Editing a minibinder against an Mth938-like domain-containing protein

The target is an Mth938-like domain-containing protein from Betaproteobacteria. Its site is an exposed loop and the neighboring helix and strand surfaces, where hydrophobic side chains lie among charged ones. The binder is a helical miniprotein of 67 residues.

Target sequence: MKFQREASSEFAITGYTAESVSVAGVEHRQSLLVSHQSVAAPWPVASFAEITASTVAAAIQVQPEIVIIGTGKKLRFPPPDALRPLRDASIGFEVMDTAAACRTYNVLLGEGRQVAALLLIE

Starting binder sequence: GLSREERRQEAYARKLMALIRRLQRKGFPEIYDIVADKDPAAAERLSRRMSPEDREEFLRLWRAYVA

In silico complex, binder last:
Amino acid sequence: MKFQREASSEFAITGYTAESVSVAGVEHRQSLLVSHQSVAAPWPVASFAEITASTVAAAIQVQPEIVIIGTGKKLRFPPPDALRPLRDASIGFEVMDTAAACRTYNVLLGEGRQVAALLLIE
Amino acid sequence: GLSREERRQEAYARKLMALIRRLQRKGFPEIYDIVADKDPAAAERLSRRMSPEDREEFLRLWRAYVA
């Protein structure tokens, strides 16, 4: 089978703009958590400054092996304290702008990886 | 969109993140924290452990990023 989309299609990002991300055809205009095993959930982060240990920890509950952090319209570096929950749980992470995060998440999801993405929409 | 200066800074950030990812796999796990905290003394100490080529690239991108 050269596609694994059927098992992950309800979790796939199907489109994005500067102000929105669509998951399985449903548009989200506020920041969201997407993952390999659960429907998209609101992520209560409206700005880069709100990427903190407590807000990043939301990704742990879906038990990912890797978290992709989309920092909005441009790449910014969350402070180390914000990433501490992932390190303490031995969860890998990558940081990039949100558009790149959407693409990277889809690639990893399609490979069958246990991936989550925290996507800032500002 | 972005101004000329903003586009240049975004390019430096992307190159810096790419270098960070590469160096983390080569035995520099602390590099992300040093960059994110903008700690110049730690960045200088870390750079001395890199190959000459990586050190030159890191310091160039780092200095552009923190400016």

All structures and binding changes here are a model's predictions, and none is an experimental observation. Each candidate adds edits to the running best, initially the starting binder, and is compared with it.

1. R14Y/A36P weakens the modelled interaction, and no reliable pose emerges. In the starting binder, R14 in helix 1 forms a salt bridge with target D97, while A36 in helix 2 rests on target P80. Tyrosine cannot supply the charge, and proline lacks the backbone NH that a helix uses for hydrogen bonding, so either edit could be responsible.

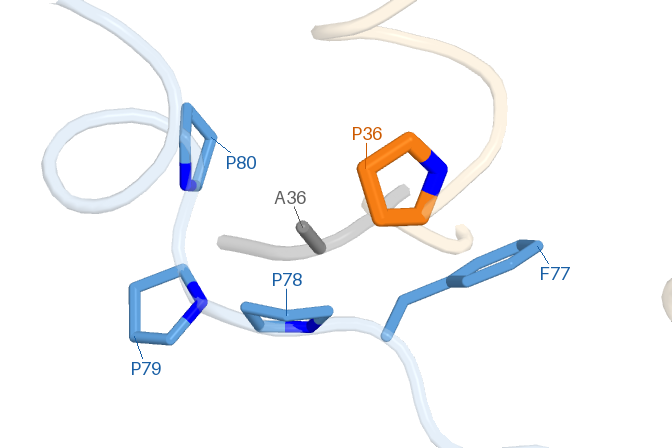
A36P near target F77, P78, P79 and P80, with the old side chain in gray, the new one in orange and target residues in blue. Here and below, any dashes link polar atoms that lie close in one sampled model; only those that persist from model to model count as bonds in the text.

2. L16D/Y32W is computed to be unfavorable, again without a dependable pose. Binder L16 normally lies against target F77, where aspartate would put a charge beside an aromatic ring. Binder Y32 touches target F77, P78 and L83 and hydrogen-bonds to the P78 backbone. Tryptophan is bulkier and lacks the hydroxyl, so it may fit this spot poorly.

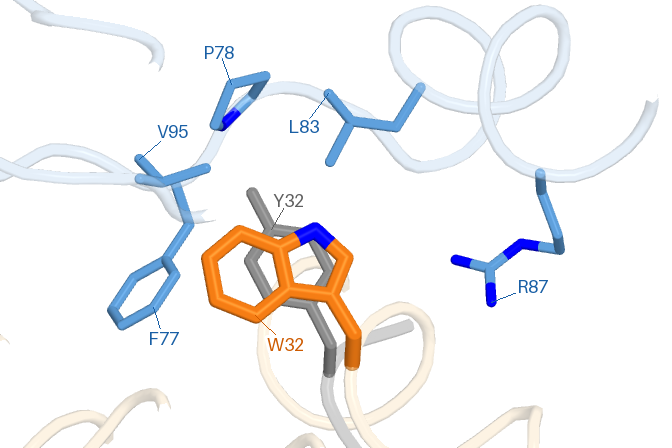
Y32W with target F77, P78, L83, R87 and V95.

3. With E10W/M17F, the modelled interaction gets weaker and the binder's placement becomes uncertain. In helix 1, the original E10 contacts target K74 and hydrogen-bonds to the L75 backbone, while M17 lies against target L75 and F77. Large, rigid rings at these positions may crowd the target's loop.

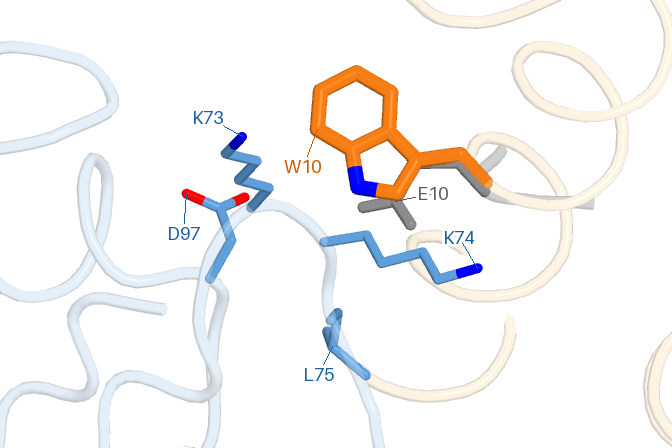
E10W, laid onto the earlier design's pose, with target K73, K74, L75 and D97.

4. E10N/P29D makes the modelled interaction much stronger. Binder N10 keeps the contact with target K74 and the hydrogen bond to the L75 backbone, but it no longer holds a negative charge near target D97. Relief of that repulsion is a plausible explanation. Binder position 29, in a loop, has no lasting target contact before or after, though an indirect contribution is possible. This candidate becomes the running best.

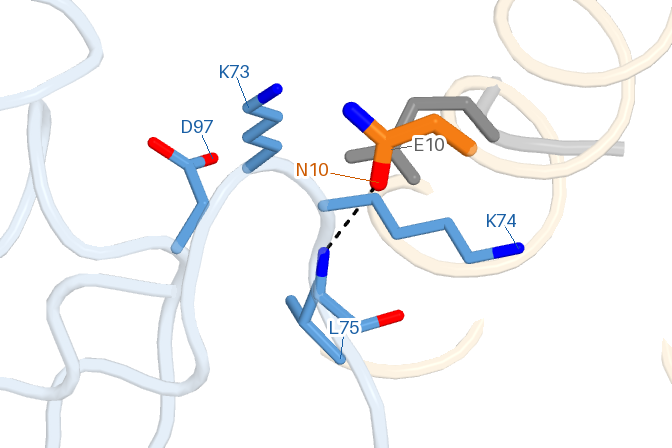
E10N among target K73, K74, L75 and D97.

5. M17L/Y65K is computed to be strongly unfavorable. Binder L17 keeps target F77 but trades L75 for V95. In helix 4, Y65 had rested against target F77, whereas K65 only grazes L75. Binder N10 gains a hydrogen bond to the target K73 backbone and R14 reaches target L75, while R21 loses one to the target V95 backbone. The missing aromatic contact with F77 may outweigh the gains.

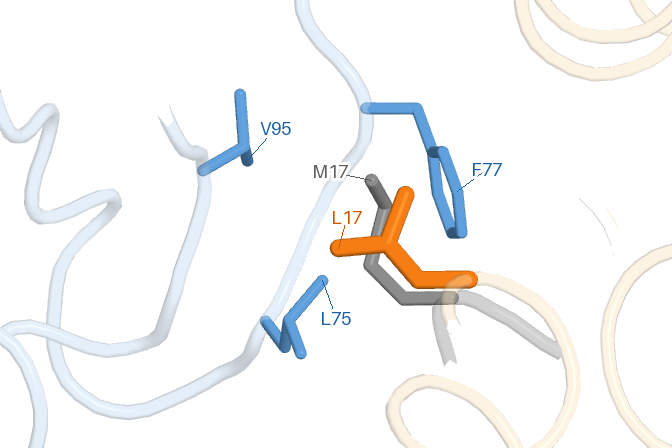
M17L beside target L75, F77 and V95.

6. After R14K/V35M, the modelled interaction is much weaker, with no trustworthy pose. Lysine retains the charge of binder R14, but its shorter reach and different hydrogen-bonding geometry may serve target D97 less well. Methionine is longer than binder V35, which sits against target F77 from helix 2, and may not fit there. The two effects cannot be separated.

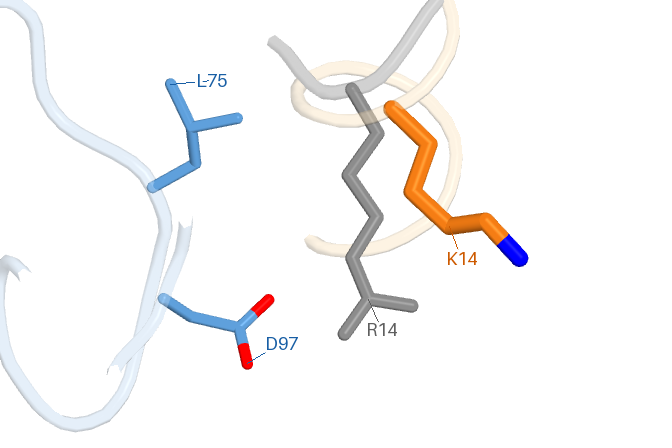
R14K, laid onto the earlier design's pose, with target L75 and D97.

7. N10E/Y65F weakens the modelled interaction sharply. Binder E10 keeps the hydrogen bond to the target L75 backbone and touches both K74 and L75, but it brings negative charge back near target D97. Binder F65 still meets target F77, now without a hydroxyl. The result fits the repulsion suggested by candidate 4, although Y65F may share the cost.

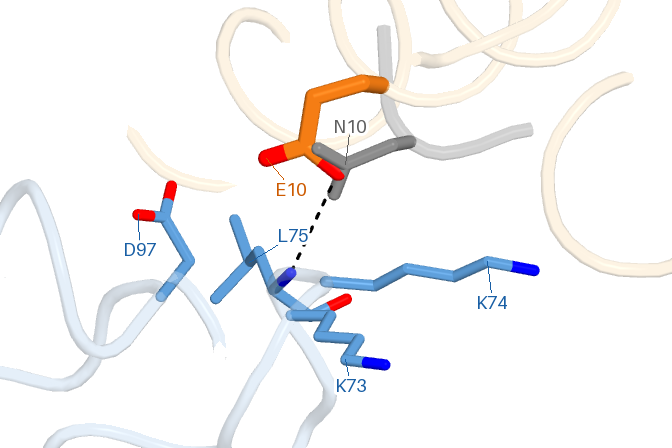
N10E among target K73, K74, L75 and D97.

8. Y32H/A36P is computed to be very unfavorable, and the model finds no convincing pose. In the running best, binder Y32 spans target F77, L83 and V95 and hydrogen-bonds to the P78 backbone. The smaller, more polar histidine probably cannot do both jobs. As in candidate 1, proline replaces the binder alanine against target P80 and may distort helix 2.

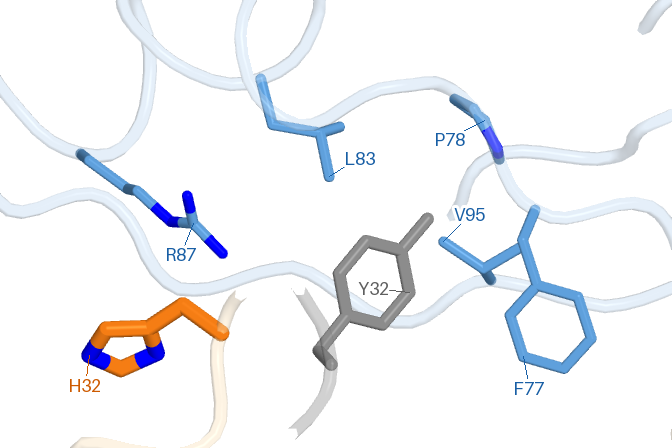
Y32H, laid onto the earlier design's pose, with target F77, P78, L83, R87 and V95.

9. R14F/Y65F gives a weaker modelled interaction. Binder F14 gives up the salt bridge to target D97 and only brushes L75. Binder F65 stays on target F77, and R21 loses its hydrogen bond to the target V95 backbone. Tyrosine, lysine and phenylalanine at binder position 14 have each appeared in an unfavorable pair, suggesting that arginine suits it particularly well.

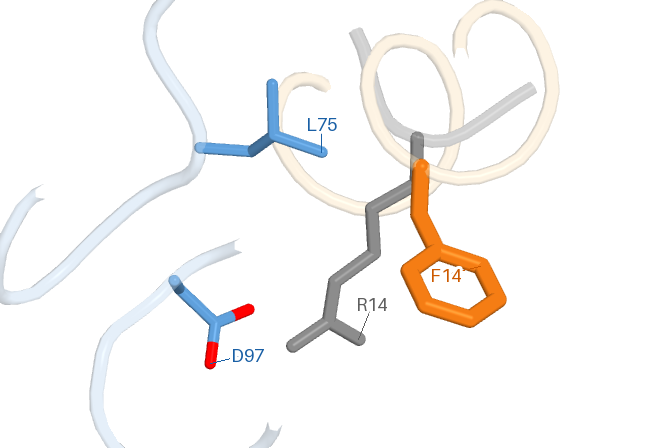
R14F beside target L75 and D97.

10. For I20A/D37I, the modelled interaction gets far weaker. Binder A20 in helix 1 no longer reaches target F77, while I37 in helix 2 touches target P80 as the aspartate did. Binder A13 picks up F77, but L16 loses it, M17 leaves target L75, and R21 drops its hydrogen bond to the target V95 backbone. Shortening I20 probably loosens the hydrophobic fit around F77.

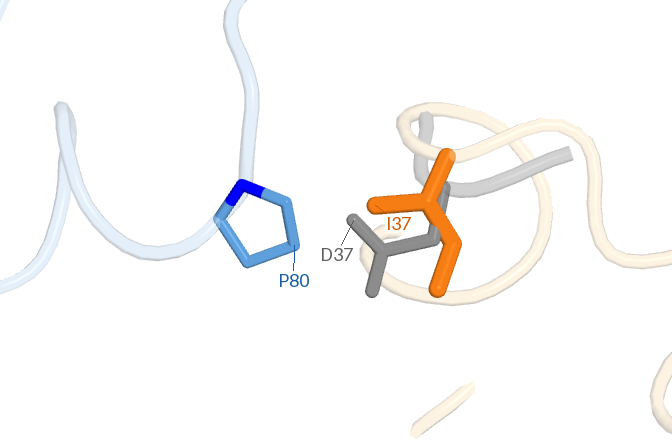
D37I next to target P80.

11. M17A/A18V is computed to be favorable. Binder A17 keeps target F77 and releases L75, and position 18 makes no persistent target contact as either residue. Near the binder's N-terminus, L2 gains contact with target K74. A smaller residue at 17 may let helix 1 settle better, though V18 could also contribute. Binder R21 loses its hydrogen bond to the target V95 backbone here too, so that bond appears dispensable. Both edits join the running best.

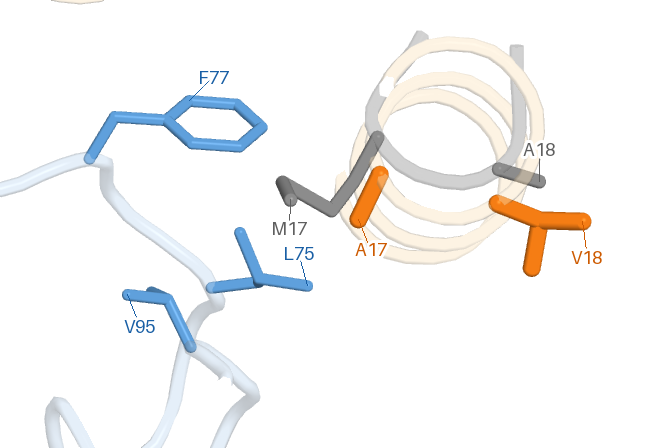
M17A/A18V with target L75, F77 and V95.

12. The modelled interaction gets much weaker with L2R/A13I. Binder L2 had lain along target K73 and K74, but R2 holds no stable contact, perhaps because these lysines repel it. Binder I13 in helix 1 adds target F77 to the L75 contact that alanine made. Binder N10 comes away from target K74, and R14 moves from the like-charged target R103. The changes around the lysines may dominate.

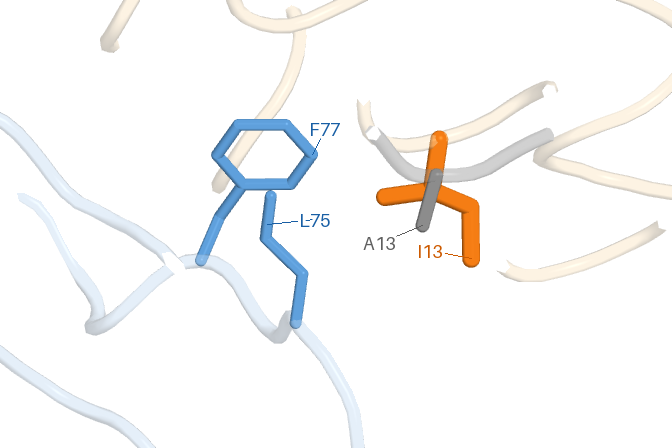
A13I beside target L75 and F77.

13. L2R/A17V is also computed to be strongly unfavorable. Binder R2 again leaves target K73 and K74. Binder V17 touches target L75 as well as F77, N10 gains a hydrogen bond to the target K73 backbone, and Y32 loses target V95. L2R is common to this candidate and the previous one, which casts suspicion on it, but each also enlarges an interface alanine.

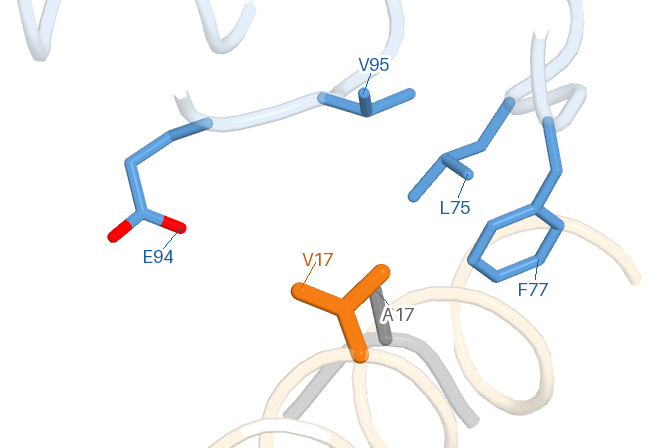
A17V with target L75, F77, E94 and V95.

14. N10S/Y32F leaves the modelled interaction far weaker. In the running best, binder N10 hydrogen-bonds to target D97 and the L75 backbone, whereas the shorter serine keeps only the K74 contact. Binder F32 retains target F77, L83 and V95 and adds F93, but without a hydroxyl it loses the hydrogen bond to the P78 backbone. Binder R14 also moves away from target R103. The lost hydrogen bonds seem to outweigh the extra hydrophobic contact.

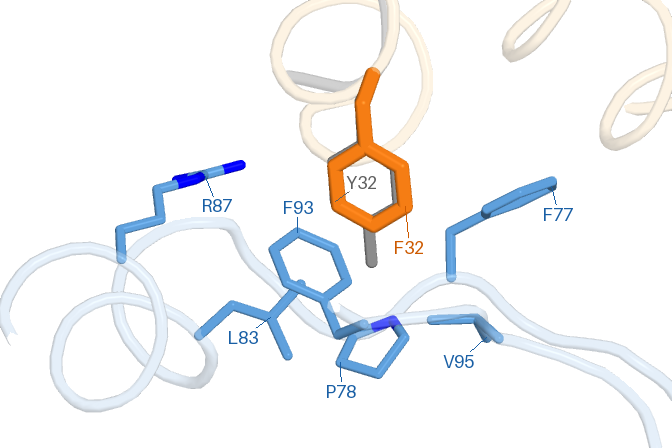
Y32F among target F77, P78, L83, R87, F93 and V95.

15. A17L/D37G is computed to be highly unfavorable. Binder L17 adds target L75 to its F77 contact, while G37 scarcely reaches target P80. Binder R21 stops resting against target E94, and R14 is no longer near target R103. Glycine may destabilize helix 2, and the bulk of leucine may displace helix 1.

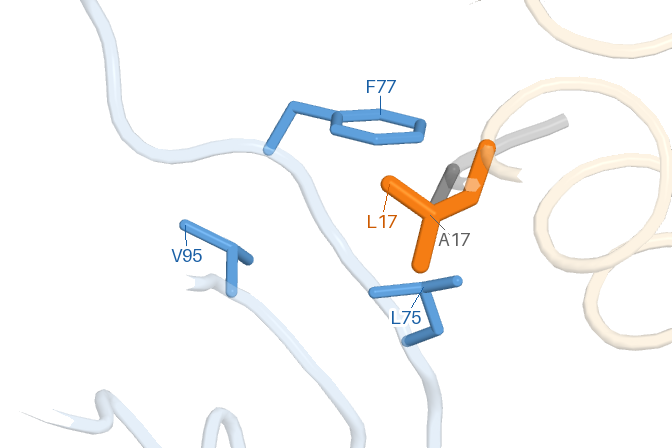
A17L beside target L75, F77 and V95.

16. With L23A/W62F, the modelled interaction gets stronger. Neither binder position, 23 in helix 1 or 62 in helix 4, has a lasting target contact before or after, so the contacts do not explain the gain. The smaller side chains might adjust how the binder's helices fit together. Both edits are carried forward.

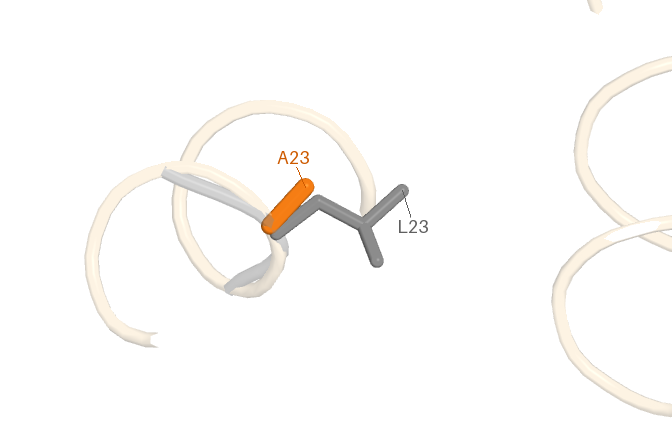
L23A, with no target residue close enough to be drawn.

Candidate 16 is the best design overall, carrying E10N/M17A/A18V/L23A/P29D/W62F. Its modelled interaction is much stronger than the starting binder's, and its interface is predicted with confidence.

Final binder sequence: GLSREERRQNAYARKLAVLIRRAQRKGFDEIYDIVADKDPAAAERLSRRMSPEDREEFLRLFRAYVA

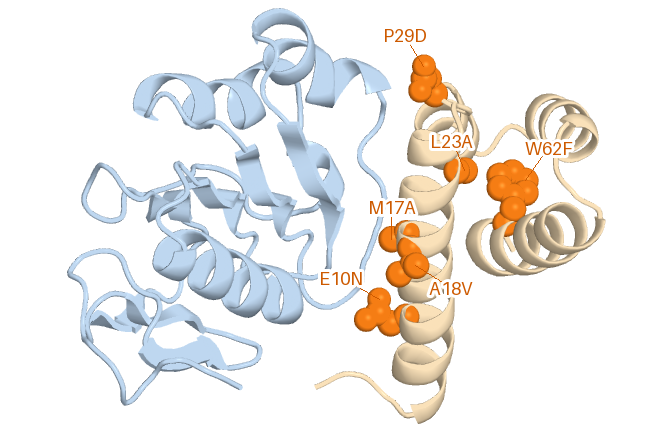
The final complex, with the target in pale blue, the binder in pale orange and side chains that differ from the start as orange spheres.

Because every edit comes in a pair, the preferences at single positions remain inferences. The predictions favor a hydrophobic cradle for target F77, built from binder L16, A17, I20, Y32, V35, A36 and Y65. They favor tyrosine at binder position 32, where it covers target L83, F93 and V95 and hydrogen-bonds to the P78 backbone. Binder Y65 similarly combines ring contact with a hydrogen bond to the F77 backbone. Small residues appear to suit binder positions 13 and 17, and alanine suits 36, which joins D33 and D37 against target P80.

Around this center, the predictions favor a neutral amide at binder position 10 for target D97 and the L75 backbone, arginine at 14 for D97, and leucine at 2 along target K73 and K74. The final design also retains salt bridges from binder R21 to target E94 and from binder D33 to target R87. The computed results argue against negative charge near target D97, positive charge beside the target lysines, charged or shortened replacements for binder L16, I20 and Y65, added bulk at binder positions 13 and 17, and proline or glycine where helix 2 meets target P80.